Interviewer: The target is an anti-sigma regulatory factor, a Ser/Thr protein kinase from unclassified Lachnospiraceae.

Target sequence: MAEKEKGRELNLEATVDNLDTVIEFVNGEIEDIGCDMKTQLEIEMAVEELFSNIANYAYQPRVGEATVRVEVLRDPLSVVITFIDQGKPYDPLAKEDPDLDQTASQTVGGLGIFMVKKSMDHIAYEYIDGQNVLTIRKNI

Starting minibinder sequence: DRIRRLYRMARRALRSNDDDDPFLVLVLYYLVFLYLVREAKREDDDDEREKLYEEAQEVFQQALKALKEYKKKQQ

Folding the sequences together gives this model.
């Protein structure tokens, strides 16, 4: 019978202009759980990278919507963030890790998702029922 | 102004830096880099825009240095 505490969704156009709104939404949903500065920076970086990937790839050349869901779980205390869109299948986790021998441009392209993979306690992508669904979890 | 706040926070954290956590340093430099690039794209003055891109380039080199240190510690 336990309701999901602080489980809320934001549905909006997947554009870079909406990134601040998404980050404010996520921060608002987690502000009371006491995460430290490092954890908050990692969550913000992950949200920025993952939402930007939807904005840049899911619907090109058109604009479509994304859903951002934030859930706070217990035992252990954690934040689960789910990104959902109905664009073309695109798995951001398939990018190769950055290689110092690559050009700076190539390294920038892979660095964000590399950091997301290393900072989250769980990350998963699936394409199901016409939707890209990407889930991250960070233990607090 | 989230962008300015985050930029100031990241720069302050980097000055007091924790050399034992190259991953945190990498994340901070990457965030500073992203926000400098965004600010540069909004800047109408050519000279100020060029200064912002130059700063972004310097910050990105620090991110690469931090990435190298992180990978070294993973060995």
């Amino acid at each position: 019978m336990a309701e999901k505490e602080k489980g809320r969704e934001l549905n909006l156009e997947a554009t870079v202009d909406n990134l601040d709104t998404v980050i404010e939404f996520v921060n608002g949903e987690i502000e009371d759980i006491g995460c430290d500065m490092k954890t908050q920076l990692e969550i913000e970086m992950a949200v920025e990278e993952l939402f930007s990937n939807i904005a840049n790839y899911a619907y090109q050349p058109r604009v479509g919507e994304a859903t951002v869901r934030v859930e706070v779980l217990r035992d252990p205390l954690s934040v689960v963030i789910t990104f959902i869109d109905q664009g073309k299948p695109y798995d951001p986790l398939a990018k190769e890790d950055p290689d110092l021998d690559q050009t700076a441009s190539q390294t920038v392209g892979g660095l964000g998702i590399f950091m997301v993979k290393k900072s989250m306690d769980h990350i998963a992508y699936e394409y199901i029922d016409g939707q890209n669904v990407l889930t991250i979890r960070k233990n607090i | 102004d989230r962008i300015r706040r985050l930029y100031r926070m990241a720069r302050r954290a980097l000055r007091s830096n924790d050399d034992d956590d190259p991953f945190l340093v990498l994340v901070l430099y990457y965030l500073v880099f992203l926000y400098l690039v965004r600010e540069a794209k909004r800047e109408d003055d050519d000279d100020e825009r060029e200064k912002l891109y130059e700063e972004a380039q310097e910050v990105f080199q620090q991110a690469l240095k931090a990435l190298k240190e992180y990978k070294k510690k993973q060995q």

Designer: All structures and mutation effects here come from computational predictions rather than measurements.

Interviewer: What does D21T/L26K/L67V do to the starting binder?

Designer: Predicted binding is far weaker. Originally, binder Asp21 pairs with target Lys38, while binder Leu26 and Leu67 cover a hydrophobic patch around target Leu111. Losing the charge pair and putting lysine on that patch could both hurt, but the variant has no reliable placement to inspect. The start remains the running best.

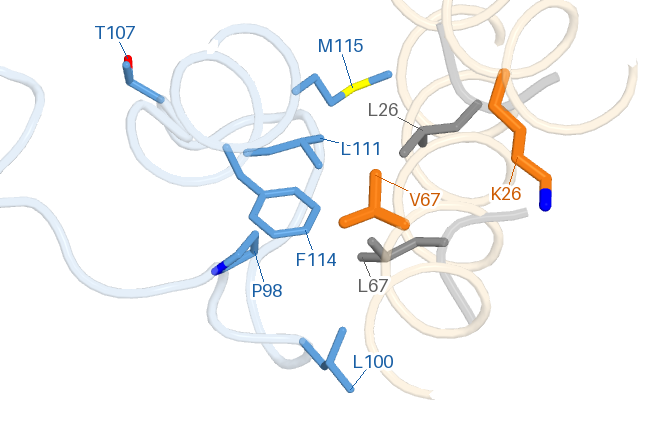
L67V and L26K are shown with old side chains in gray, new ones in orange, and target residues, including Leu100, Leu111 and Met115, in blue. In every panel, a dashed line is a polar contact in that particular model; the text goes by what most predictions agree on, which may be fewer bonds.

Interviewer: What about L26A/Y70W/K71R?

Designer: It is predicted to strengthen binding, and all three mutations carry forward into the running best. Binder Ala26 only grazes target Met115. Trp70, on binder helix 3, keeps the contact with target Phe114 and extends its larger ring to Lys118. Binder Arg71 trades a backbone hydrogen bond to target Pro98 for packing against Leu100 and a salt bridge with Asp101. Any of the three could contribute.

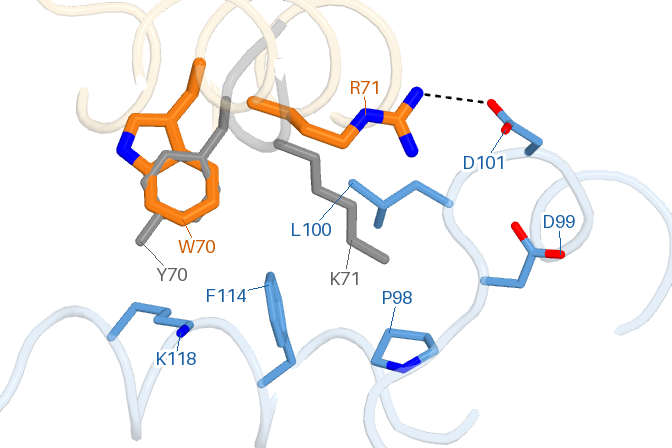
Y70W and K71R appear with target Pro98, Leu100, Asp101, Phe114 and Lys118.

Interviewer: How does L24W/L31V/Y35A fare, all on binder helix 2?

Designer: Predicted binding is about the same, so the running best stays. Binder Trp24 adds target Leu41 to its Lys38 contact, and binder Val31 still meets target Met45. Removing binder Tyr35 costs a hydrogen bond to target Glu44, which seems either dispensable or compensated here.

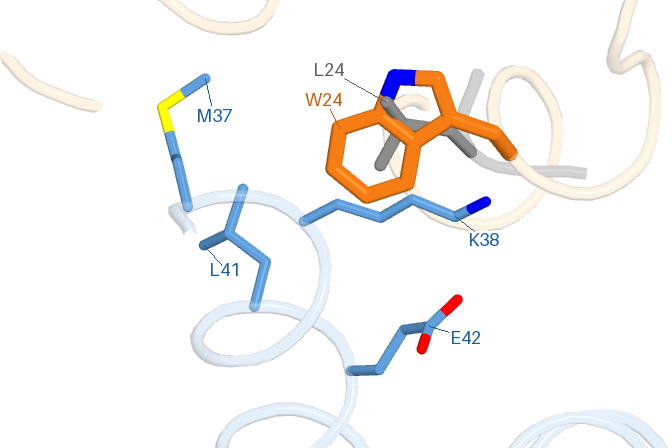
L24W is shown with target Met37, Lys38, Leu41 and Glu42.

Interviewer: And L24K/L31N/K68L?

Designer: This variant is predicted to weaken binding. Binder Lys24 gains a salt bridge with target Glu42, but the one from binder Asp21 to target Lys38 disappears. Binder Asn31 leaves target Met45 and bonds to the backbone of Leu41, while binder Leu68 stays against target Leu100. A polar amide may be a poor substitute for leucine in that hydrophobic spot.

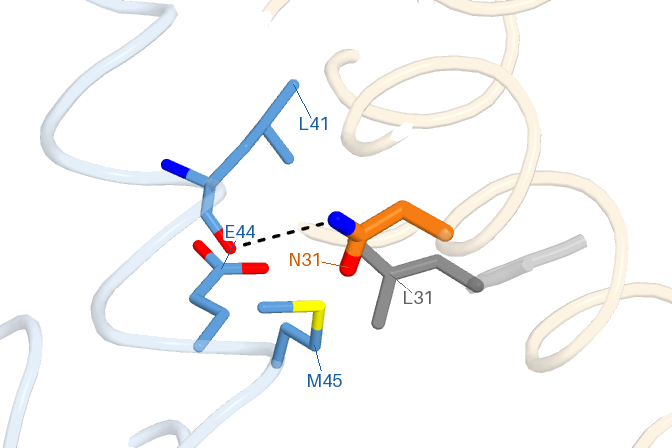
L31N is shown with target Leu41, Glu44 and Met45.

Interviewer: What happens with A26F/L31M/L67I?

Designer: Predicted binding is much weaker. Binder Phe26 now lies against target Leu111 and Met115, both of which binder residue 67 loses as isoleucine. Binder Met31 adds target Glu44, but binder Tyr30 loses its hydrogen bond to target Glu49. The bulky new ring may disturb its neighbors, though its effect isn't isolated.

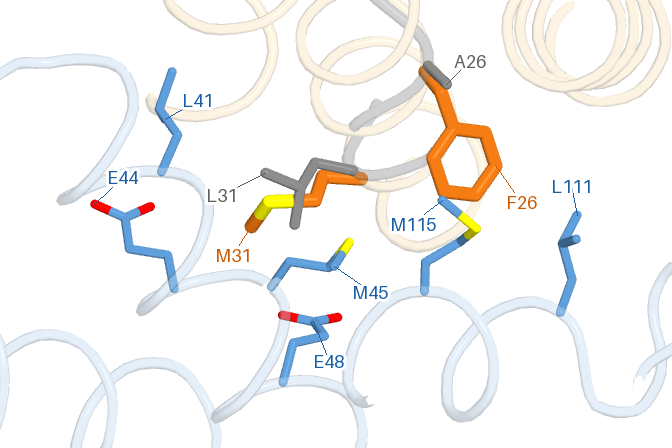
L31M and A26F appear with target Glu44, Met45, Leu111 and Met115.

Interviewer: How about F23H/A26E/K68R?

Designer: It is predicted to weaken binding greatly. Binder His23 makes hydrogen bonds to target Glu42, Lys118 and Ser119, but gives up the phenylalanine's contact with Met115. Binder Glu26 pairs with target Lys118, and binder Arg68 bonds to the backbone of target Leu100. These polar gains apparently cannot replace hydrophobic cover over target Met115, which binder Val27 also loses.

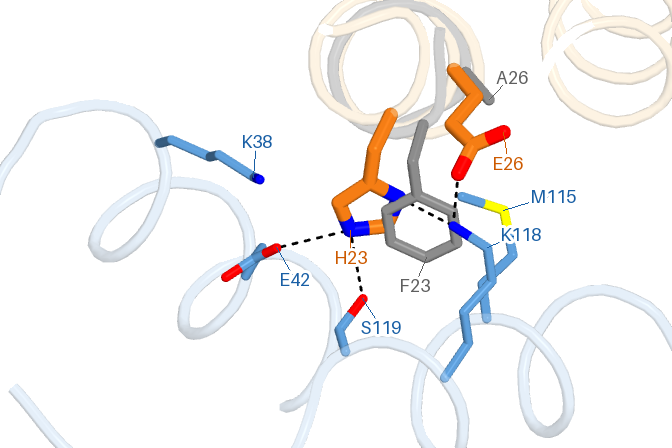
F23H and A26E appear with target Glu42, Met115, Lys118 and Ser119.

Interviewer: What comes of R2D/V27F/Q57H?

Designer: Predicted binding is far weaker. On binder helix 1, Arg2 forms salt bridges with target Asp20 and Glu48, whereas aspartate puts a like charge beside Asp20. Binder Phe27 keeps target Met45 and Met115 but loses Leu41, and the binder shifts. Repulsion, crowding or both could be responsible. Binder residue 57 has no lasting contact either way.

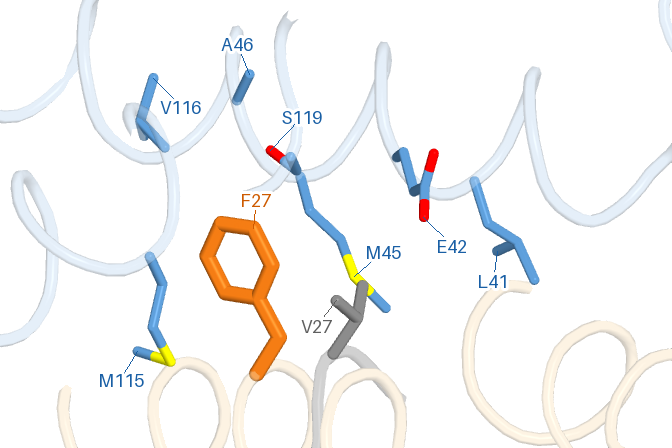
V27F is shown with target Leu41, Met45 and Met115.

Interviewer: And M9W/F60W/K68R?

Designer: Predicted binding hardly changes, and the mutations aren't kept. Binder Trp9 merely brushes target Met37, where methionine meets both Met37 and Leu41. Binder Trp60 retains target Val108 and Leu111, swapping Ala104 for Thr107, so another large aromatic seems acceptable there. Binder Arg68 again bonds to the backbone of target Leu100.

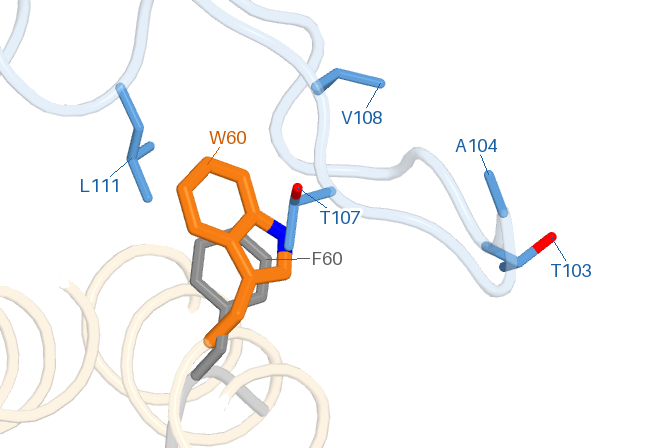
F60W is shown with target Ala104, Thr107, Val108 and Leu111.

Interviewer: What does R2Q/R5L/Y35L do?

Designer: It leaves predicted binding level with the running best, which stays. The binder gives up salt bridges from Arg2 and Arg5 and the hydrogen bond from Tyr35, involving target Asp20, Glu44 and Glu48. Those links appear to add little overall, perhaps because water satisfies such groups nearly as well.

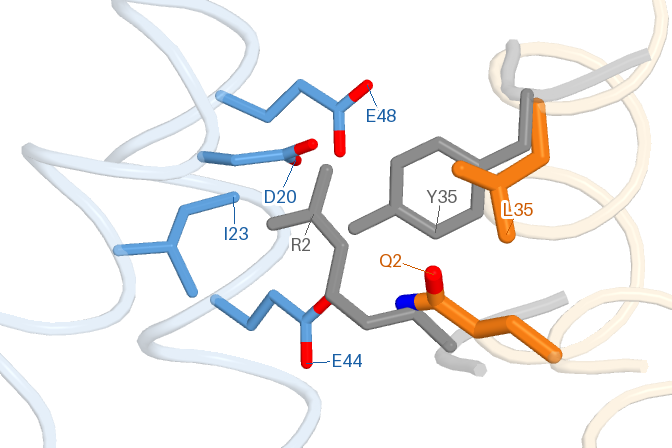
R2Q and Y35L appear with target Asp20, Ile23, Glu44 and Glu48.

Interviewer: How does F23I/V27A/R42P compare?

Designer: Binding is predicted to be much weaker. Binder Ile23 keeps only target Lys118, and binder Ala27 scarcely reaches the target's Met45 and Met115. Binder Pro42 removes a salt bridge with target Asp17 and may distort the helix. Thinner hydrophobic packing is a plausible cause, but it can't be separated from the proline.

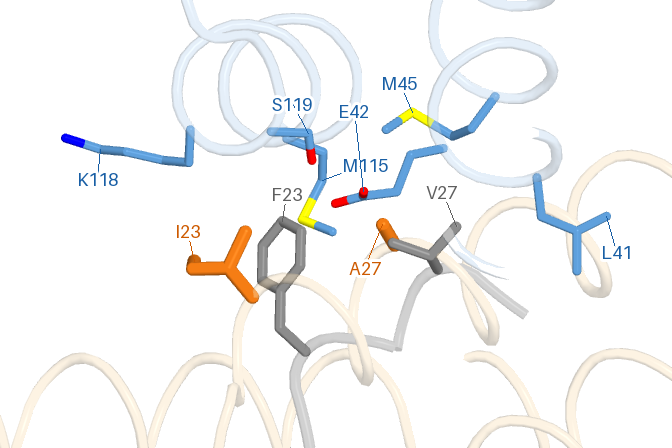
F23I and V27A appear with target Leu41, Met45, Met115 and Lys118.

Interviewer: What about Y35F/F60W/L67Q?

Designer: This combination is predicted to weaken binding sharply. Binder Gln67 keeps target Leu111 but loses Leu100 and Met115, and binder Arg71 separates from target Asp101. Binder Phe35 cannot hydrogen-bond to target Glu44, while binder Trp60 stays well packed. Since earlier variants tolerate F60W and the loss of Tyr35, suspicion falls on the polar glutamine.

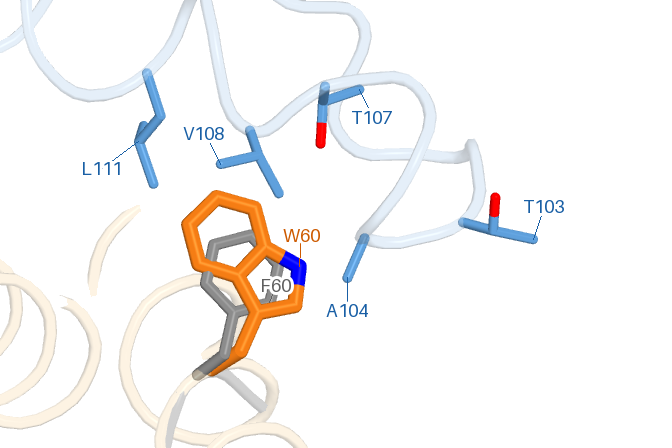
F60W appears with target Thr103, Ala104, Thr107, Val108 and Leu111.

Interviewer: And L31V/F60N/R71Q?

Designer: Predicted binding is weaker. Binder Phe60 rests on target Ala104, Val108 and Leu111, a surface the small, polar asparagine only skims. Binder Gln71 still meets target Leu100 but lacks the charge to pair with Asp101. L31V preserves contact with target Met45 and is tolerated in an earlier variant, so the other two mutations are likelier causes.

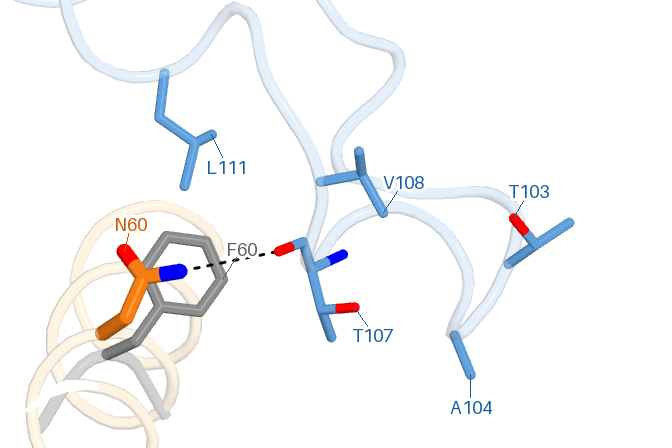
F60N is shown with target Ala104, Thr107, Val108 and Leu111.

Interviewer: What is the result of A26K/V27A/F60I?

Designer: Predicted binding is far weaker, with no dependable bound arrangement. The mutations put a charge near target Met115, shorten binder Val27 and remove the ring beside target Val108. Each could erode hydrophobic packing, but that is an inference from the old contacts alone.

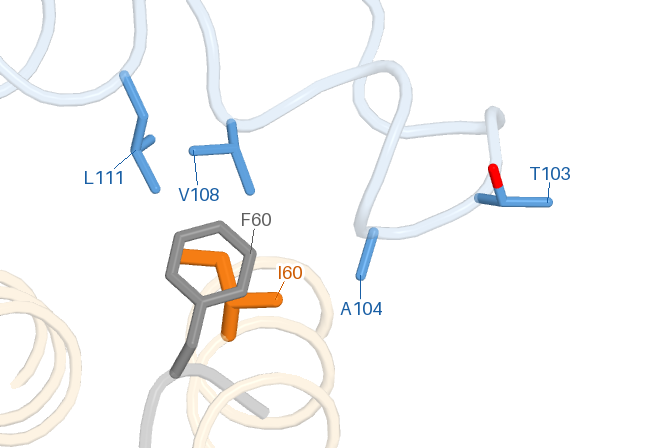
F60I is shown with target Thr103, Ala104, Val108 and Leu111.

Interviewer: How does A26G/L64Y/L67E turn out?

Designer: It is predicted to weaken binding severely. Binder Tyr64 spreads along a target loop, bonding to the backbones of Asp99 and Gln102. However, binder Glu67 loses target Leu100 and places a charge against Leu111 and Met115. Binder Gly26 still grazes target Met115 but may loosen its own helix. Those costs seem to outweigh the added contacts.

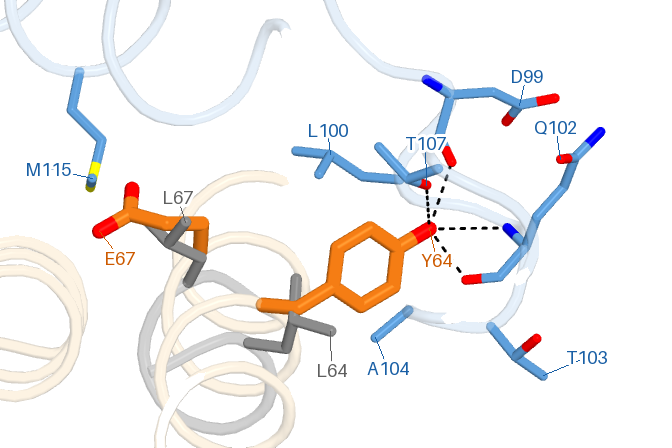
L64Y and L67E appear with target Asp99, Leu100, Gln102 and Met115.

Interviewer: What about L24M/R38P/L64M?

Designer: Predicted binding is essentially unchanged, as is the running best. Binder Met24 adds target Leu41 and Glu42, and binder Met64 exchanges target Ala104 for Leu100 and Val108. Binder Pro38 keeps target Val16 but loses the salt bridge to Asp20. The flexible methionines may offset that loss, or these positions may simply be forgiving.

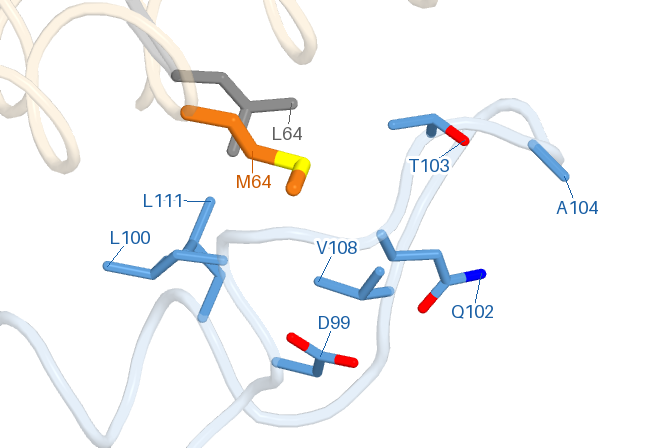
L64M is shown with target Leu100, Ala104, Val108 and Leu111.

Interviewer: And F23A/Y35F/R71P?

Designer: Much weaker binding is predicted. Binder Ala23 loses target Met115, Lys118 and Ser119, and binder Phe35 makes no stable contact. Binder Pro71 abandons target Leu100 and Asp101, while neighboring binder Trp70 slips off target Phe114. The proline may disrupt helix 3, and this is another large loss that includes replacing binder Phe23.

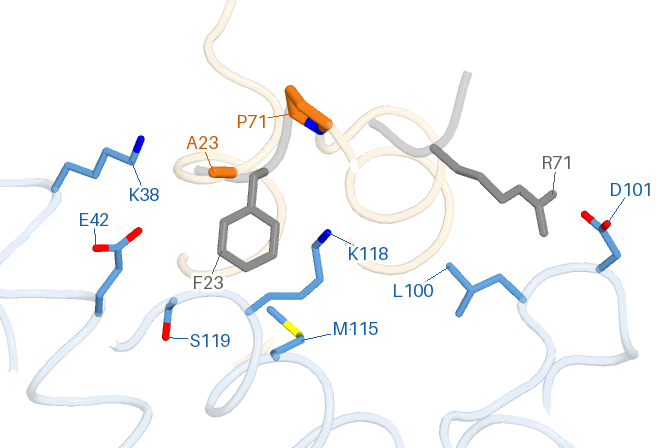
F23A and R71P appear with target Leu100, Asp101, Met115, Lys118 and Ser119.

Interviewer: What happens with R2K/R15K/L64V?

Designer: Predicted binding is stronger, and all three mutations join the running best. Binder Lys2 pairs with target Glu44 instead of Asp20 and Glu48. Binder Lys15, like the arginine it replaces, has no lasting contact, and binder Val64 touches the target more lightly than leucine. Elsewhere, binder Tyr35 gains a hydrogen bond to target Glu48, and binder Arg38 reaches target Leu19. These contacts don't clearly explain the gain.

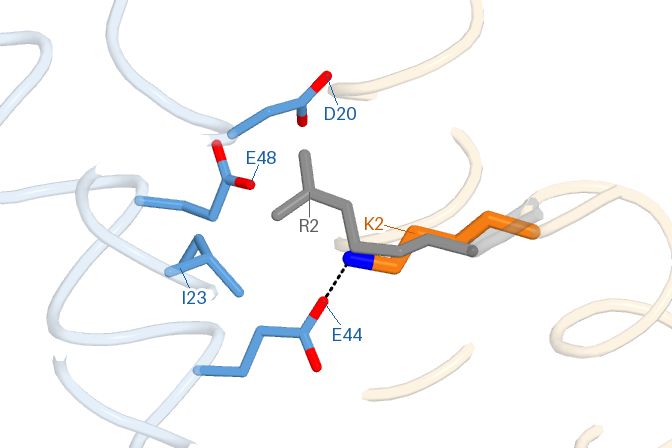
R2K is shown with target Asp20, Ile23, Glu44 and Glu48.

Interviewer: How does L6V/F33S/Y35T fare?

Designer: It is predicted to weaken binding. Binder residue 6 is peripheral either way, but binder Ser33 gives up most of the contact with target Val108. Binder Thr35 loses the hydrogen bonds to target Glu44 and Glu48, and binder Tyr30 loses its bond to target Glu49. Tyr35 is replaceable in earlier variants, so F33S may matter more, unless the tyrosine's added bond has raised its value.

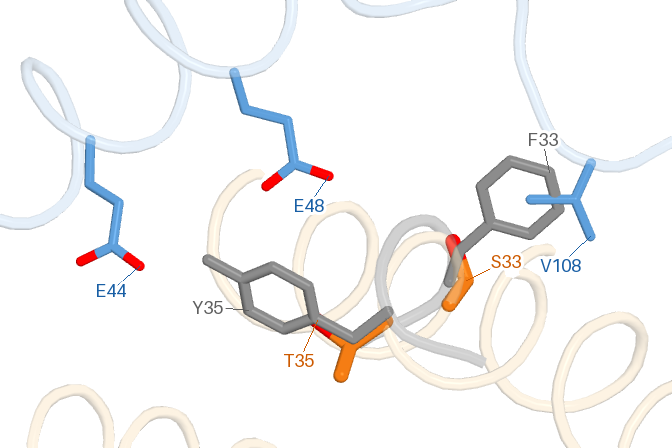
Y35T and F33S appear with target Glu44, Glu48 and Val108.

Interviewer: And A26Q/R38Q/F60I?

Designer: Predicted binding is far weaker, and the binder can't be placed reliably. In the running best, binder Arg38 pairs with target Asp20 and Glu48, and binder Phe60 covers target Thr107, Val108 and Leu111. The variant removes that charge and that ring while adding a longer polar side chain near target Met115. Any of these could contribute.

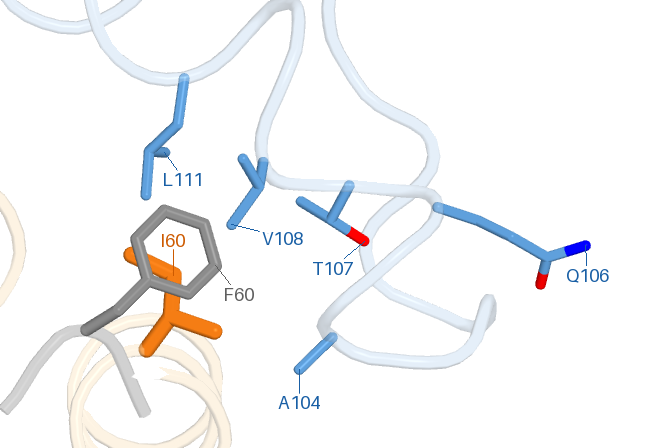
F60I appears with target Ala104, Gln106, Thr107, Val108 and Leu111.

Interviewer: Which design is best overall?

Designer: The one combining L26A/Y70W/K71R with R2K/R15K/L64V. Its predicted binding is far stronger than the start's, and its interface is modelled with confidence.

Final sequence: DKIRRLYRMARRALKSNDDDDPFLVAVLYYLVFLYLVREAKREDDDDEREKLYEEAQEVFQQAVKALKEWRKKQQ

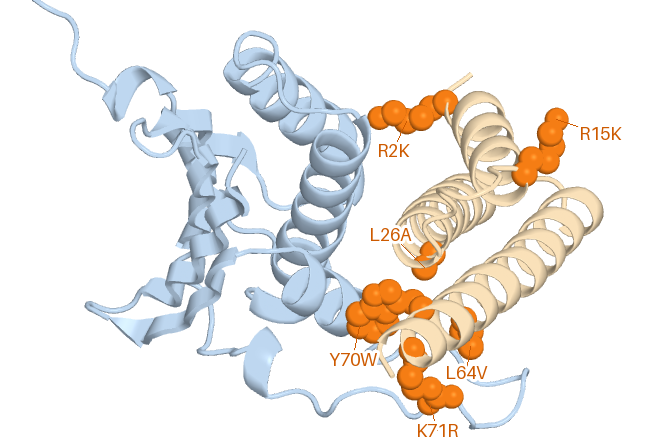
The whole final complex shows the target in pale blue and the binder in pale orange, with side chains that differ from the start as orange spheres.

Interviewer: What does this target want from a binder?

Designer: The predictions favor hydrophobic cover over target Leu41, Met45, Leu111 and Met115 and the loop holding Leu100 and Val108, although grouped mutations make each position's role an inference. On binder helix 2, that means Phe23, a compact Val27, a nonpolar residue at 31 and Phe33, with Tyr30 bonding to target Glu49. On binder helix 3, it means a large aromatic at 60 and leucine at 67. Binder Ala26, Trp70 and Arg71 are favored as a set, with the tryptophan against target Phe114 and Lys118 and the arginine paired with target Asp101.

Binder positions 24 and 64 look more forgiving, as do several polar contacts with the target's acidic residues. The predictions argue against polar or charged residues at binder positions 60 and 67, replacing Phe23, shrinking or enlarging Val27, bulk, charge or glycine at 26, and an acid facing target Asp20. Extra hydrogen bonds are not predicted to rescue a variant that gives up the central hydrophobic packing.